# Mutating a minibinder against a Neochlamydia DUF4116 protein

The target is a DUF4116 domain-containing protein from Neochlamydia sp. TUME1.

Target sequence: MRLSSKTVRRFIMLLAQHYRIIGKSFLALFKKKGLALQYASEELRNHEEIVLAAVQQDSRALRYASHKLQKDLKPMVRQEQTNL

Starting binder sequence: SSEEEEEEEEEEEEYEKEFRKIMKEMYNFLVDTFKKPKEQGVLTKEEFEELMRMAEELRKKLKDPEAFMKAYEEIYEKVMDILERRLKELEAQ

Predicted complex (target, then binder):
Amino acid sequence: MRLSSKTVRRFIMLLAQHYRIIGKSFLALFKKKGLALQYASEELRNHEEIVLAAVQQDSRALRYASHKLQKDLKPMVRQEQTNL
Amino acid sequence: SSEEEEEEEEEEEEYEKEFRKIMKEMYNFLVDTFKKPKEQGVLTKEEFEELMRMAEELRKKLKDPEAFMKAYEEIYEKVMDILERRLKELEAQ
Repeated sequence: MRLSSKTVRRFIMLLAQHYRIIGKSFLALFKKKGLALQYASEELRNHEEIVLAAVQQDSRALRYASHKLQKDLKPMVRQEQTNL
Repeated sequence: SSEEEEEEEEEEEEYEKEFRKIMKEMYNFLVDTFKKPKEQGVLTKEEFEELMRMAEELRKKLKDPEAFMKAYEEIYEKVMDILERRLKELEAQ
């Protein structure tokens, strides 16, 4: 047999790991400029960790989040702004 | 204030460049991900060609981050589905 399941598993793991690394790259970007959330896909705008990072940098970014996350994160945003 | 507006405009231009850099890196990673599995017999010729067609459409979306990200996620899911199916086929033998 030329192809092994070990080889296929290696590519699955590499692809999944890279996908997580891409998520970290977007987290770093949104921590630097939260309003860039407006350019994110609907799936990223509905991703709690990514949206939180964007909103922590700039609370105005909340308006670009999904409706669900706008509702869930509004109280947290108020508390974070009082520390500034 | 005009100072705040200037700073926001500069950050938006820098941010657009950084976002585009990340998207280009994502595109390049996908293409490399298709080539190695194809060379090692993990992807069929037909699967590789379909993924490359999808990647070509992705490349056209570099100026539209929302469309790019949506298309990228579709390609990622498709590649994962193909790889998982291949794994199942190999383990059934």

All structures and effects on binding described here are computed, and none has been tested by experiment.

## Phe19Ile and Tyr76Ala

How would the binder mutations Phe19Ile and Tyr76Ala change engagement with the target? They are predicted to weaken it, so the starting design remains the running best.

Originally, Phe19 in the binder's first helix rests against target Phe26, Leu29 and Tyr39, while Tyr76 in its third helix meets target Leu15 and Tyr19. The variant has no reliable modelled placement. Removing both rings plausibly costs hydrophobic contact, but their shares cannot be separated.

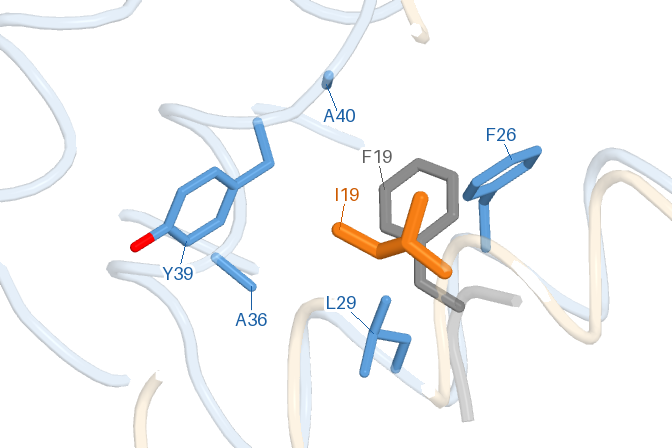
Phe19Ile near target Phe26, Leu29 and Tyr39, with the old side chain gray, the new one orange and target residues blue. Throughout, dashed lines are the polar contacts of just the one model drawn; some don't hold up in repeat predictions, and the text doesn't count them.

## Phe19Ile and Met80Phe

Do Phe19Ile and Met80Phe disrupt association with the target? Yes, predicted association is weaker, and neither is kept.

Binder Met80 lies against target Ile12 and Leu15, where a rigid ring may fit less easily than flexible methionine. However, the binding arrangement is again uncertain, and Phe19Ile could be responsible.

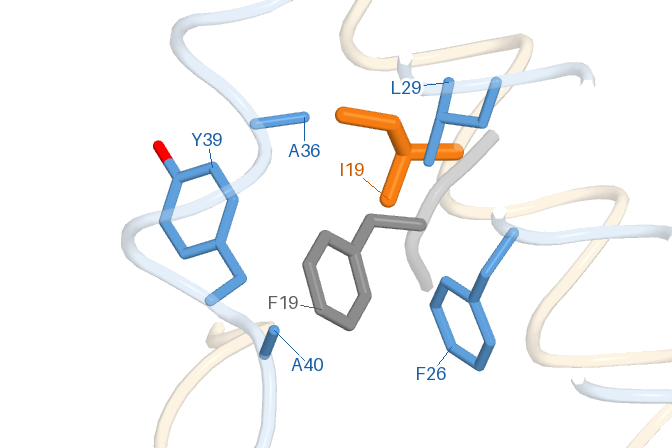
Phe19Ile beside target Phe26, Leu29, Ala36, Tyr39 and Ala40.

## Tyr76Phe and Leu87Val

What happens to binding if we go with Tyr76Phe and Leu87Val? Predicted binding is roughly unchanged, and the running best stands.

Binder Phe76 still meets target Leu15 and Tyr19, suggesting that the hydroxyl is dispensable. The shorter Val87 retains target Val8 and Arg9 but lets go of Ser5, which binder Glu91 picks up.

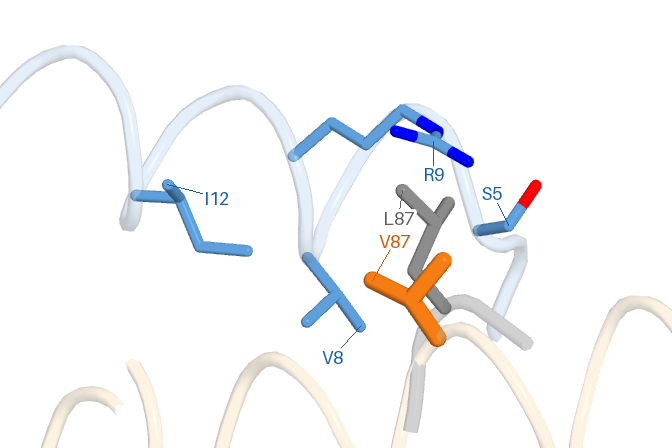
Leu87Val among target Ser5, Val8, Arg9 and Ile12.

## Pro37Met and Lys70Arg

Would the Pro37Met and Lys70Arg variant be preferred over the running best? Yes, it is predicted to bind far better and becomes the new running best.

Binder position 37, in the first helix, touches target Phe11 before and after, and binder Thr33 now joins it. Methionine suits both a helix and an aromatic neighbor better than proline does, which may explain the gain. Position 70 has no lasting target contact either way, though its contribution cannot be excluded.

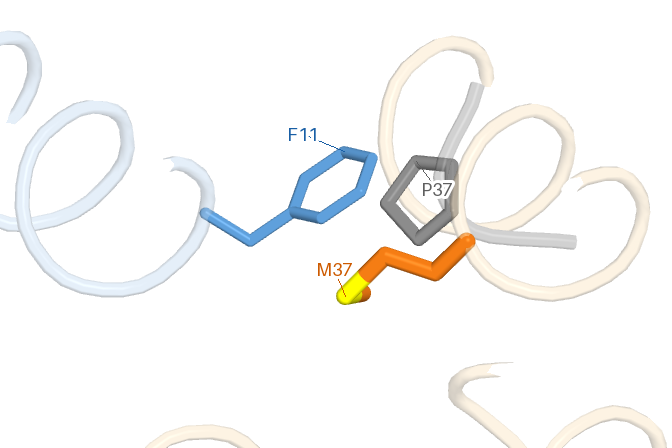
Pro37Met next to target Phe11.

## Glu12Ala and Phe19Ile

Does the Glu12Ala and Phe19Ile variant improve binding? No, predicted binding is neither better nor worse, so it is set aside.

Binder Glu12 hydrogen-bonds to target Tyr39, which alanine only grazes. Ile19 keeps target Leu29 and Tyr39 but gives up the ring's reach to Phe26, Phe30 and Ala40. Binder Tyr15 trades target Tyr39 for Lys32. In this background, the Phe19 ring appears dispensable.

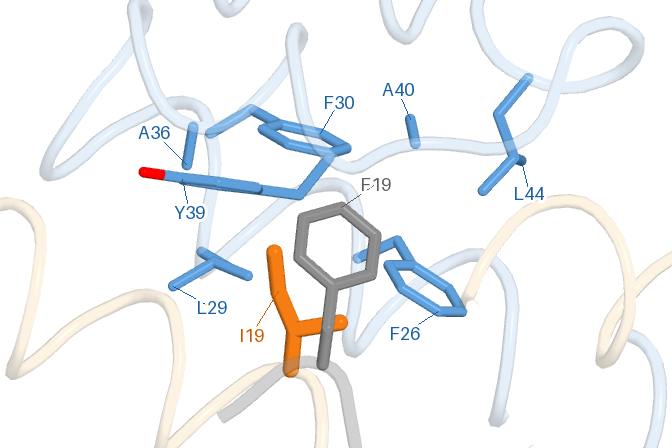
Phe19Ile with target Phe26, Leu29, Phe30, Tyr39 and Ala40.

## Glu16Lys and Phe19Ile

What do Glu16Lys and Phe19Ile do to binding? They strengthen predicted binding, and both enter the running best.

Binder Glu16 hardly reaches target Tyr39, whereas lysine lies against it. Ile19 retains only Tyr39. Nearby, binder Glu14 forms a salt bridge with target Lys33, and binder Tyr15 gains target Leu35. Since Phe19Ile brought no gain with its other partners, Lys16 is the likelier contributor, perhaps because its long chain suits an aromatic face.

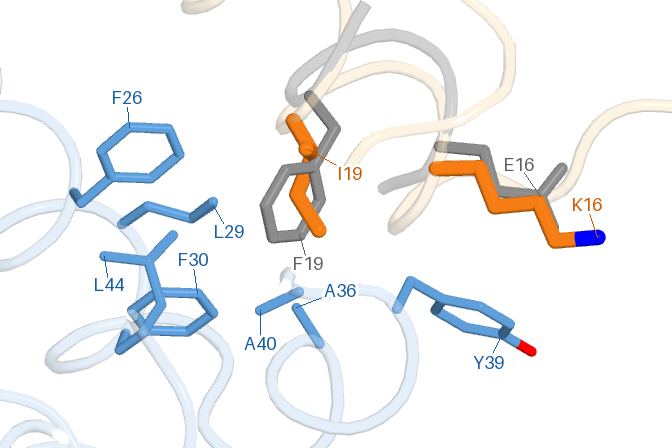
Phe19Ile and Glu16Lys with target Phe26, Leu29, Phe30, Tyr39 and Ala40.

## Glu12Ala and Glu77Asp

How would Glu12Ala and Glu77Asp change engagement with the target? They strengthen it in the prediction, and both are carried forward.

In this running best, binder Glu12 has no stable target contact, but alanine settles against target Tyr39. Position 77 stays off the interface. Glu12Ala now has no hydrogen bond to sacrifice, which may be why this pairing fares better than its earlier one.

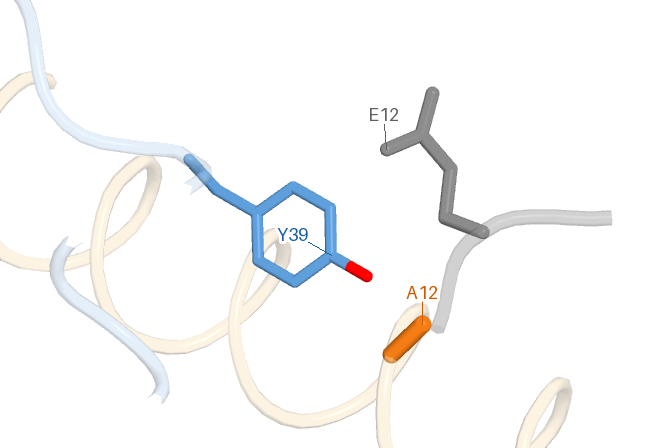
Glu12Ala near target Tyr39, with the old binder laid onto the new pose.

## Glu66Leu and Leu83Asp

Do Glu66Leu and Leu83Asp disrupt association? Yes, severely in the prediction, and both are dropped.

Binder Leu83 nestles among target Val8, Phe11 and Ile12, an unfavorable setting for a charge. Binder Glu66 touches target Ser41 and hydrogen-bonds to the backbone of target Glu42, which a leucine side chain cannot do. Either change could be costly, and the variant cannot be placed dependably on the target.

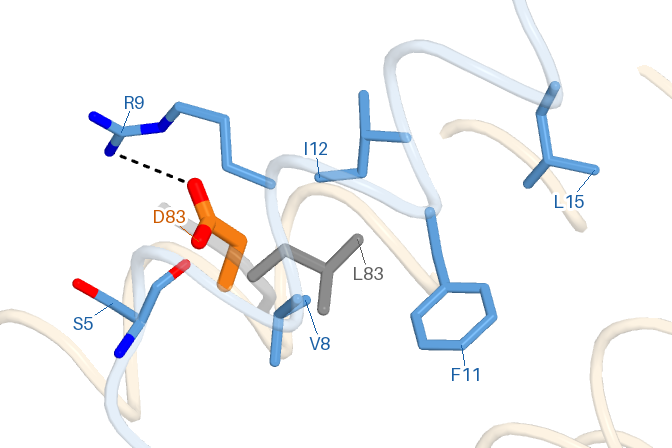
Leu83Asp near target Val8, Phe11, Ile12 and Leu15.

## Glu66Met and Tyr72Met

What happens if we go with Glu66Met and Tyr72Met? Predicted binding gets much weaker, so the running best stays.

Binder Met66 loses the backbone hydrogen bond and merely brushes target Ala40 and Arg45. Met72 keeps target Tyr19 but loses Ile22, and binder Ala12 and Tyr15 also shed contacts. Removing the like-charge pairing of binder Glu66 with target Glu42 might seem helpful, but the hydrogen bond may be worth more.

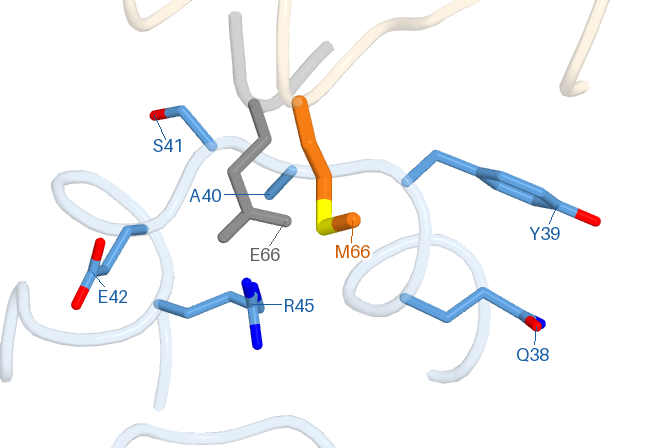
Glu66Met near target Ala40, Ser41, Glu42 and Arg45.

## Val42Ile and Glu84Leu

Would the Val42Ile and Glu84Leu variant be preferred over the running best? No, neither design is predicted to bind better, so nothing is adopted.

In a binder loop, Ile42 extends valine's contact with target Phe11 to Leu3 and Val8. Leu84 only skims target Ile12, where glutamate had no firm contact. Meanwhile binder Met37 loses target Leu15, perhaps offsetting the additions.

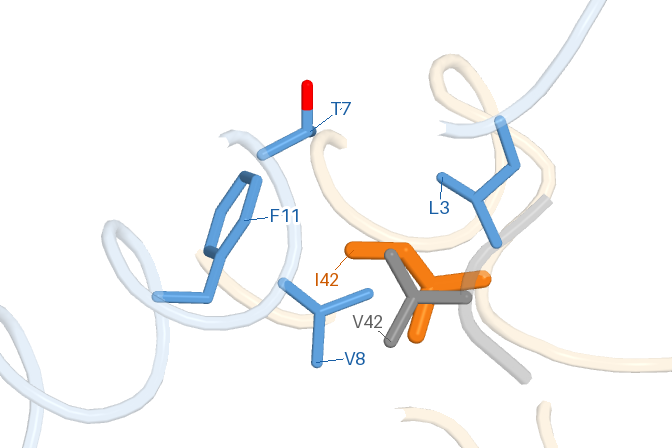
Val42Ile beside target Leu3, Thr7, Val8 and Phe11.

## Phe29Asn and Leu87Val

Does the Phe29Asn and Leu87Val variant improve binding? Yes, it is a predicted improvement and becomes the running best.

Binder Asn29 keeps target His18 but gives up Leu14 and Leu15. Val87 again holds target Val8 and Arg9 while ceding Ser5 to binder Glu91. Binder Thr33 gains target Leu15, and binder Val42 gains target Val8. Smaller side chains may let their neighbors settle in, though Leu87Val brought no gain in its earlier pairing.

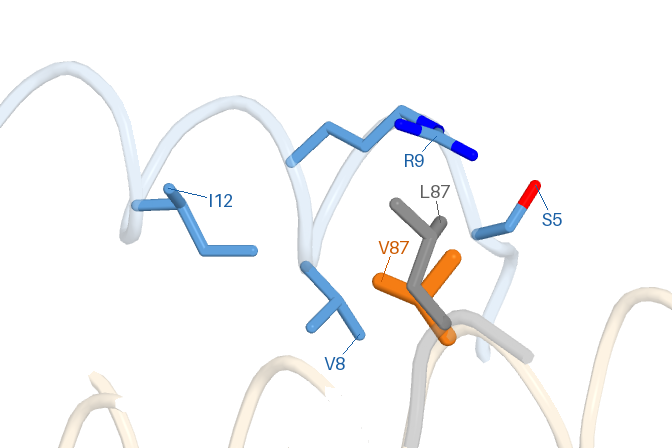
Leu87Val with target Ser5, Val8, Arg9 and Ile12.

## Met69Thr and Met80Phe

What do Met69Thr and Met80Phe do to binding? They weaken predicted binding and are not retained.

Binder Thr69 replaces methionine's touch on target Ser41 with a hydrogen bond and also reaches Glu43. Phe80 keeps target Ile12 and Leu15, but binder Tyr72 loses target Ile22. The contacts do not clearly explain the decline. Both Phe80 designs fare worse, hinting at a poorly fitting ring.

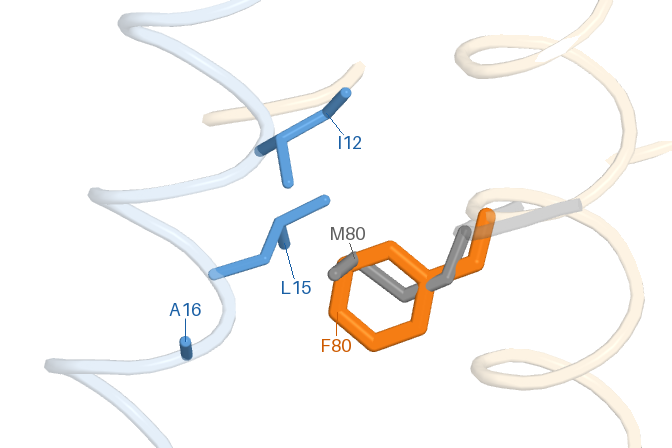
Met80Phe beside target Ile12, Leu15 and Ala16.

## Asn29Phe and Glu73Gly

How would Asn29Phe and Glu73Gly change engagement? Predicted engagement is essentially unchanged, and the running best remains.

Binder Phe29 recovers target Leu14 and Leu15, while binder Thr33 loses that Leu15. Gly73 gives up glutamate's hydrogen bond to target Tyr19 but also removes a like charge near target Glu43. Gains and losses may cancel.

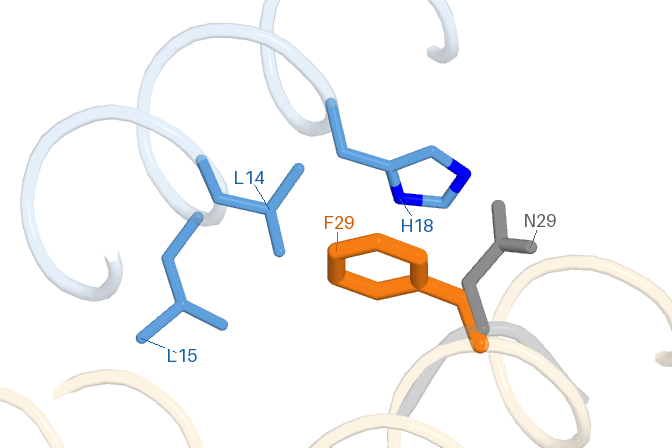
Asn29Phe against target Leu14, Leu15 and His18.

## Leu83Phe and Val87Gln

Do Leu83Phe and Val87Gln disrupt association? Yes, modelled association is weaker, and both are discarded.

Binder Phe83 adds target Leu15 to leucine's partners, while the polar Gln87 keeps target Val8 but loses Arg9. Binder Thr33, Val42 and Tyr72 lose target Phe11, Val8 and Tyr19, respectively. The larger ring may be wedging the surfaces apart, although glutamine could also be at fault.

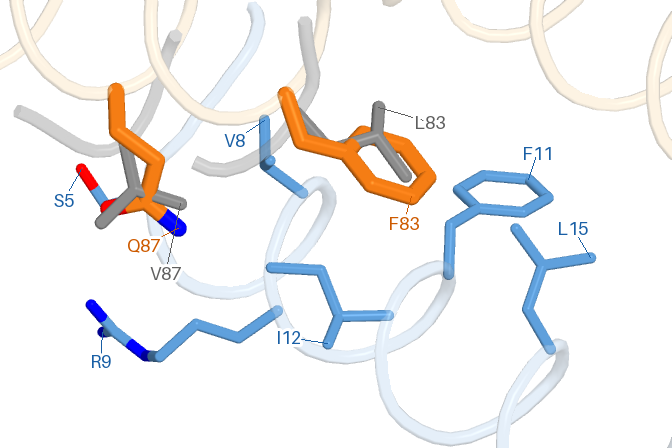
Leu83Phe and Val87Gln among target Val8, Arg9, Phe11, Ile12 and Leu15.

## Asn29Phe and Val87Ala

What happens if we go with Asn29Phe and Val87Ala? Very little in the prediction, so the running best is kept.

Binder Phe29 again takes target Leu15 over from binder Thr33. Ala87 still reaches target Val8 and Arg9, and binder Glu84 gains a salt bridge to that Arg9. With both returns to Phe29 coming out level, asparagine alone seems unlikely to explain the earlier gain.

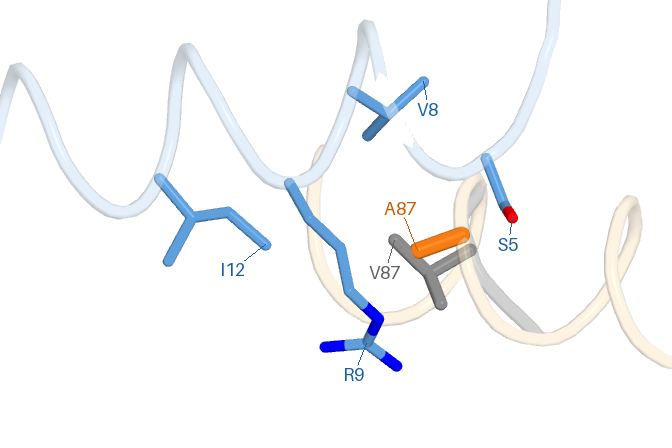
Val87Ala near target Ser5, Val8, Arg9 and Ile12.

## Tyr15Ile and Glu91Leu

Would the Tyr15Ile and Glu91Leu variant be preferred? No, the running best is predicted to bind better and stays.

Binder Tyr15 spans target Lys33, Leu35, Ala36 and Tyr39, but isoleucine reaches only Ala36 and Tyr39. Binder Leu91 keeps target Ser5 and forfeits the salt bridge with Arg9. Either loss could account for the result.

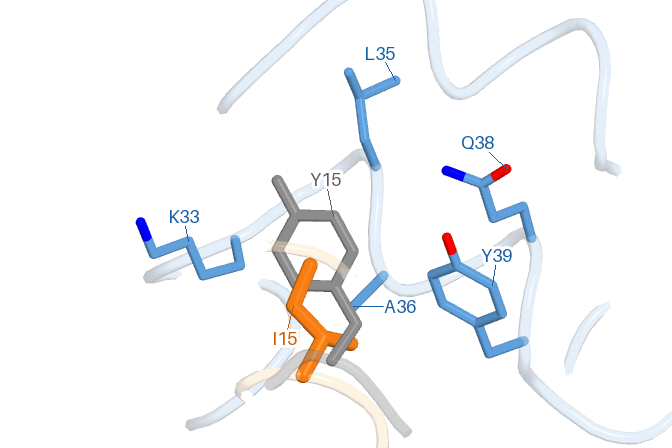
Tyr15Ile with target Lys33, Leu35, Ala36 and Tyr39.

## Tyr15Phe and Glu66Asp

Does the Tyr15Phe and Glu66Asp variant improve binding? No, predicted binding is about the same, and it is not carried forward.

Binder Phe15 keeps all of tyrosine's partners. Asp66 still touches target Ser41 and hydrogen-bonds to the Glu42 backbone. These conservative mutations seem to preserve what matters, a ring at one site and a hydrogen-bond acceptor at the other.

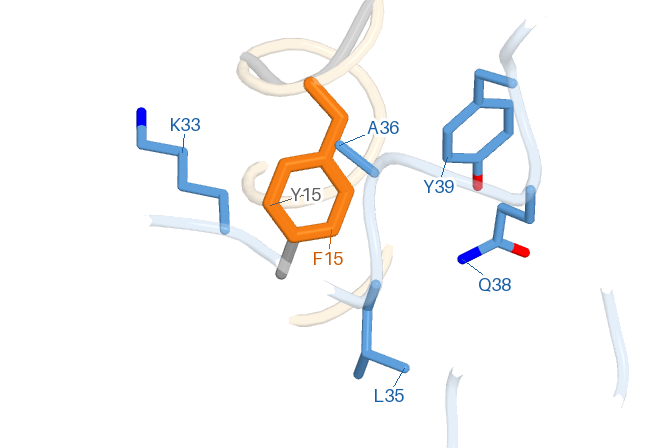
Tyr15Phe alongside target Lys33, Leu35, Ala36 and Tyr39.

## Tyr15Glu and Gln40Leu

What do Tyr15Glu and Gln40Leu do to binding? They greatly weaken predicted binding, and neither is kept.

Binder Glu15 puts a charge where the ring covered a largely nonpolar patch, including target Leu35 and Ala36. Binder Gln40 touched target Phe11, which leucine should suit chemically. Suspicion therefore falls on Glu15, though the variant's placement is too uncertain to confirm this.

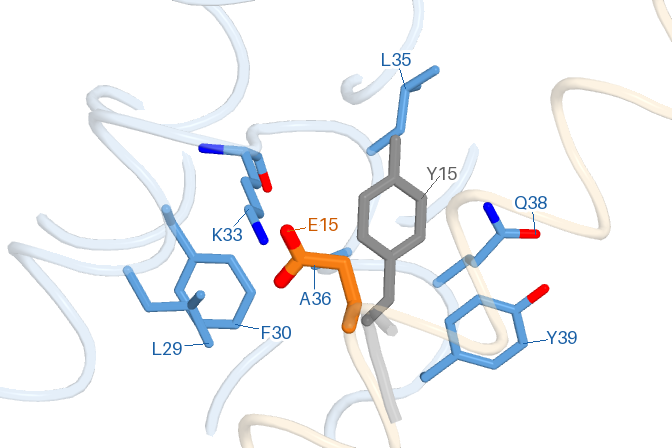
Tyr15Glu near target Lys33, Leu35, Ala36 and Tyr39, with the variant laid onto the earlier design's pose.

## Met26Ala and Asn29Gln

How would Met26Ala and Asn29Gln change engagement? They leave predicted engagement about where it was, and the running best holds.

Binder Ala26 keeps target Ile22 but loses target Phe26, which binder Ile19 now reaches, perhaps compensating. Binder Gln29 meets target His18 just as asparagine did.

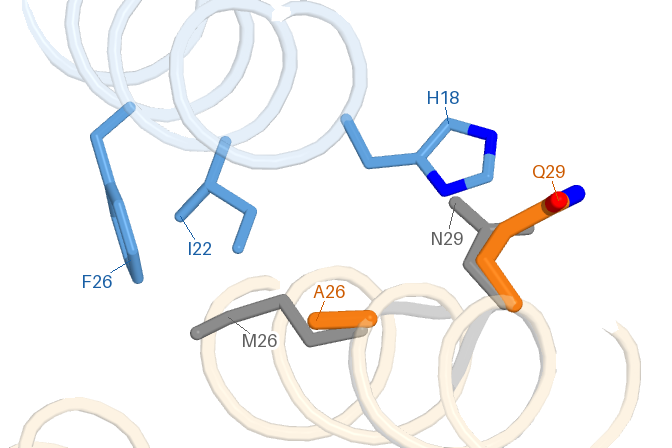
Met26Ala and Asn29Gln near target His18, Ile22 and Phe26.

## The final design

The best design overall arises at the Phe29Asn and Leu87Val step and also carries Glu12Ala, Glu16Lys, Phe19Ile, Pro37Met, Lys70Arg and Glu77Asp. It is predicted to bind far better than the starting design, with a confidently modelled interface.

Final binder sequence: SSEEEEEEEEEAEEYKKEIRKIMKEMYNNLVDTFKKMKEQGVLTKEEFEELMRMAEELRKKLKDPEAFMRAYEEIYDKVMDILERRVKELEAQ

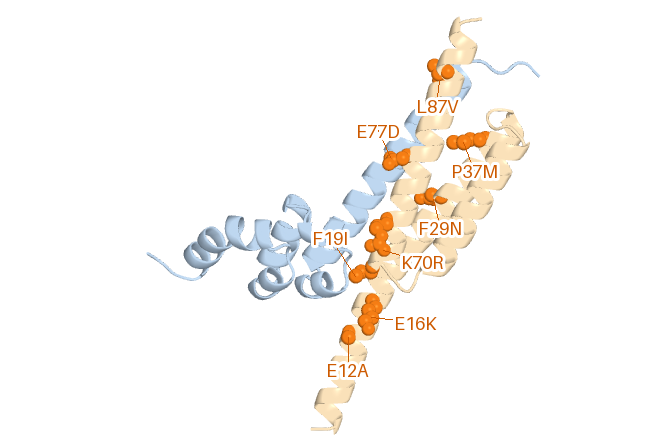
The final complex, with the target pale blue, the binder pale orange and side chains that differ from the start shown as orange spheres.

## What this target wants from a binder

Because the mutations come in pairs, preferences at single positions are inferences.

Along target Val8, Phe11, Ile12 and Leu15, the predictions favor nonpolar side chains of moderate size, namely binder Met37, Met80 and Leu83. Valine or alanine suffices at binder position 87, with Glu91 nearby to pair with target Arg9. Designs with phenylalanine at 80 or 83, or aspartate at 83, fare worse.

Around target Lys33 to Tyr39, the predictions favor an aromatic ring at binder position 15, supported by Ala12, Lys16 and Ile19. Near target Tyr19, they favor retaining the rings at binder positions 72 and 76. At binder position 66, they favor glutamate or aspartate to hydrogen-bond with the target Glu42 backbone, despite the like charge. Binder positions 26, 29, 42 and 73 appear more forgiving.

The predictions thus argue against charges on the nonpolar patches, extra bulk in the middle of them, and hydrophobic replacements at binder position 66. Added contacts alone are a poor guide, since one side chain's gain often comes with a neighbor's loss.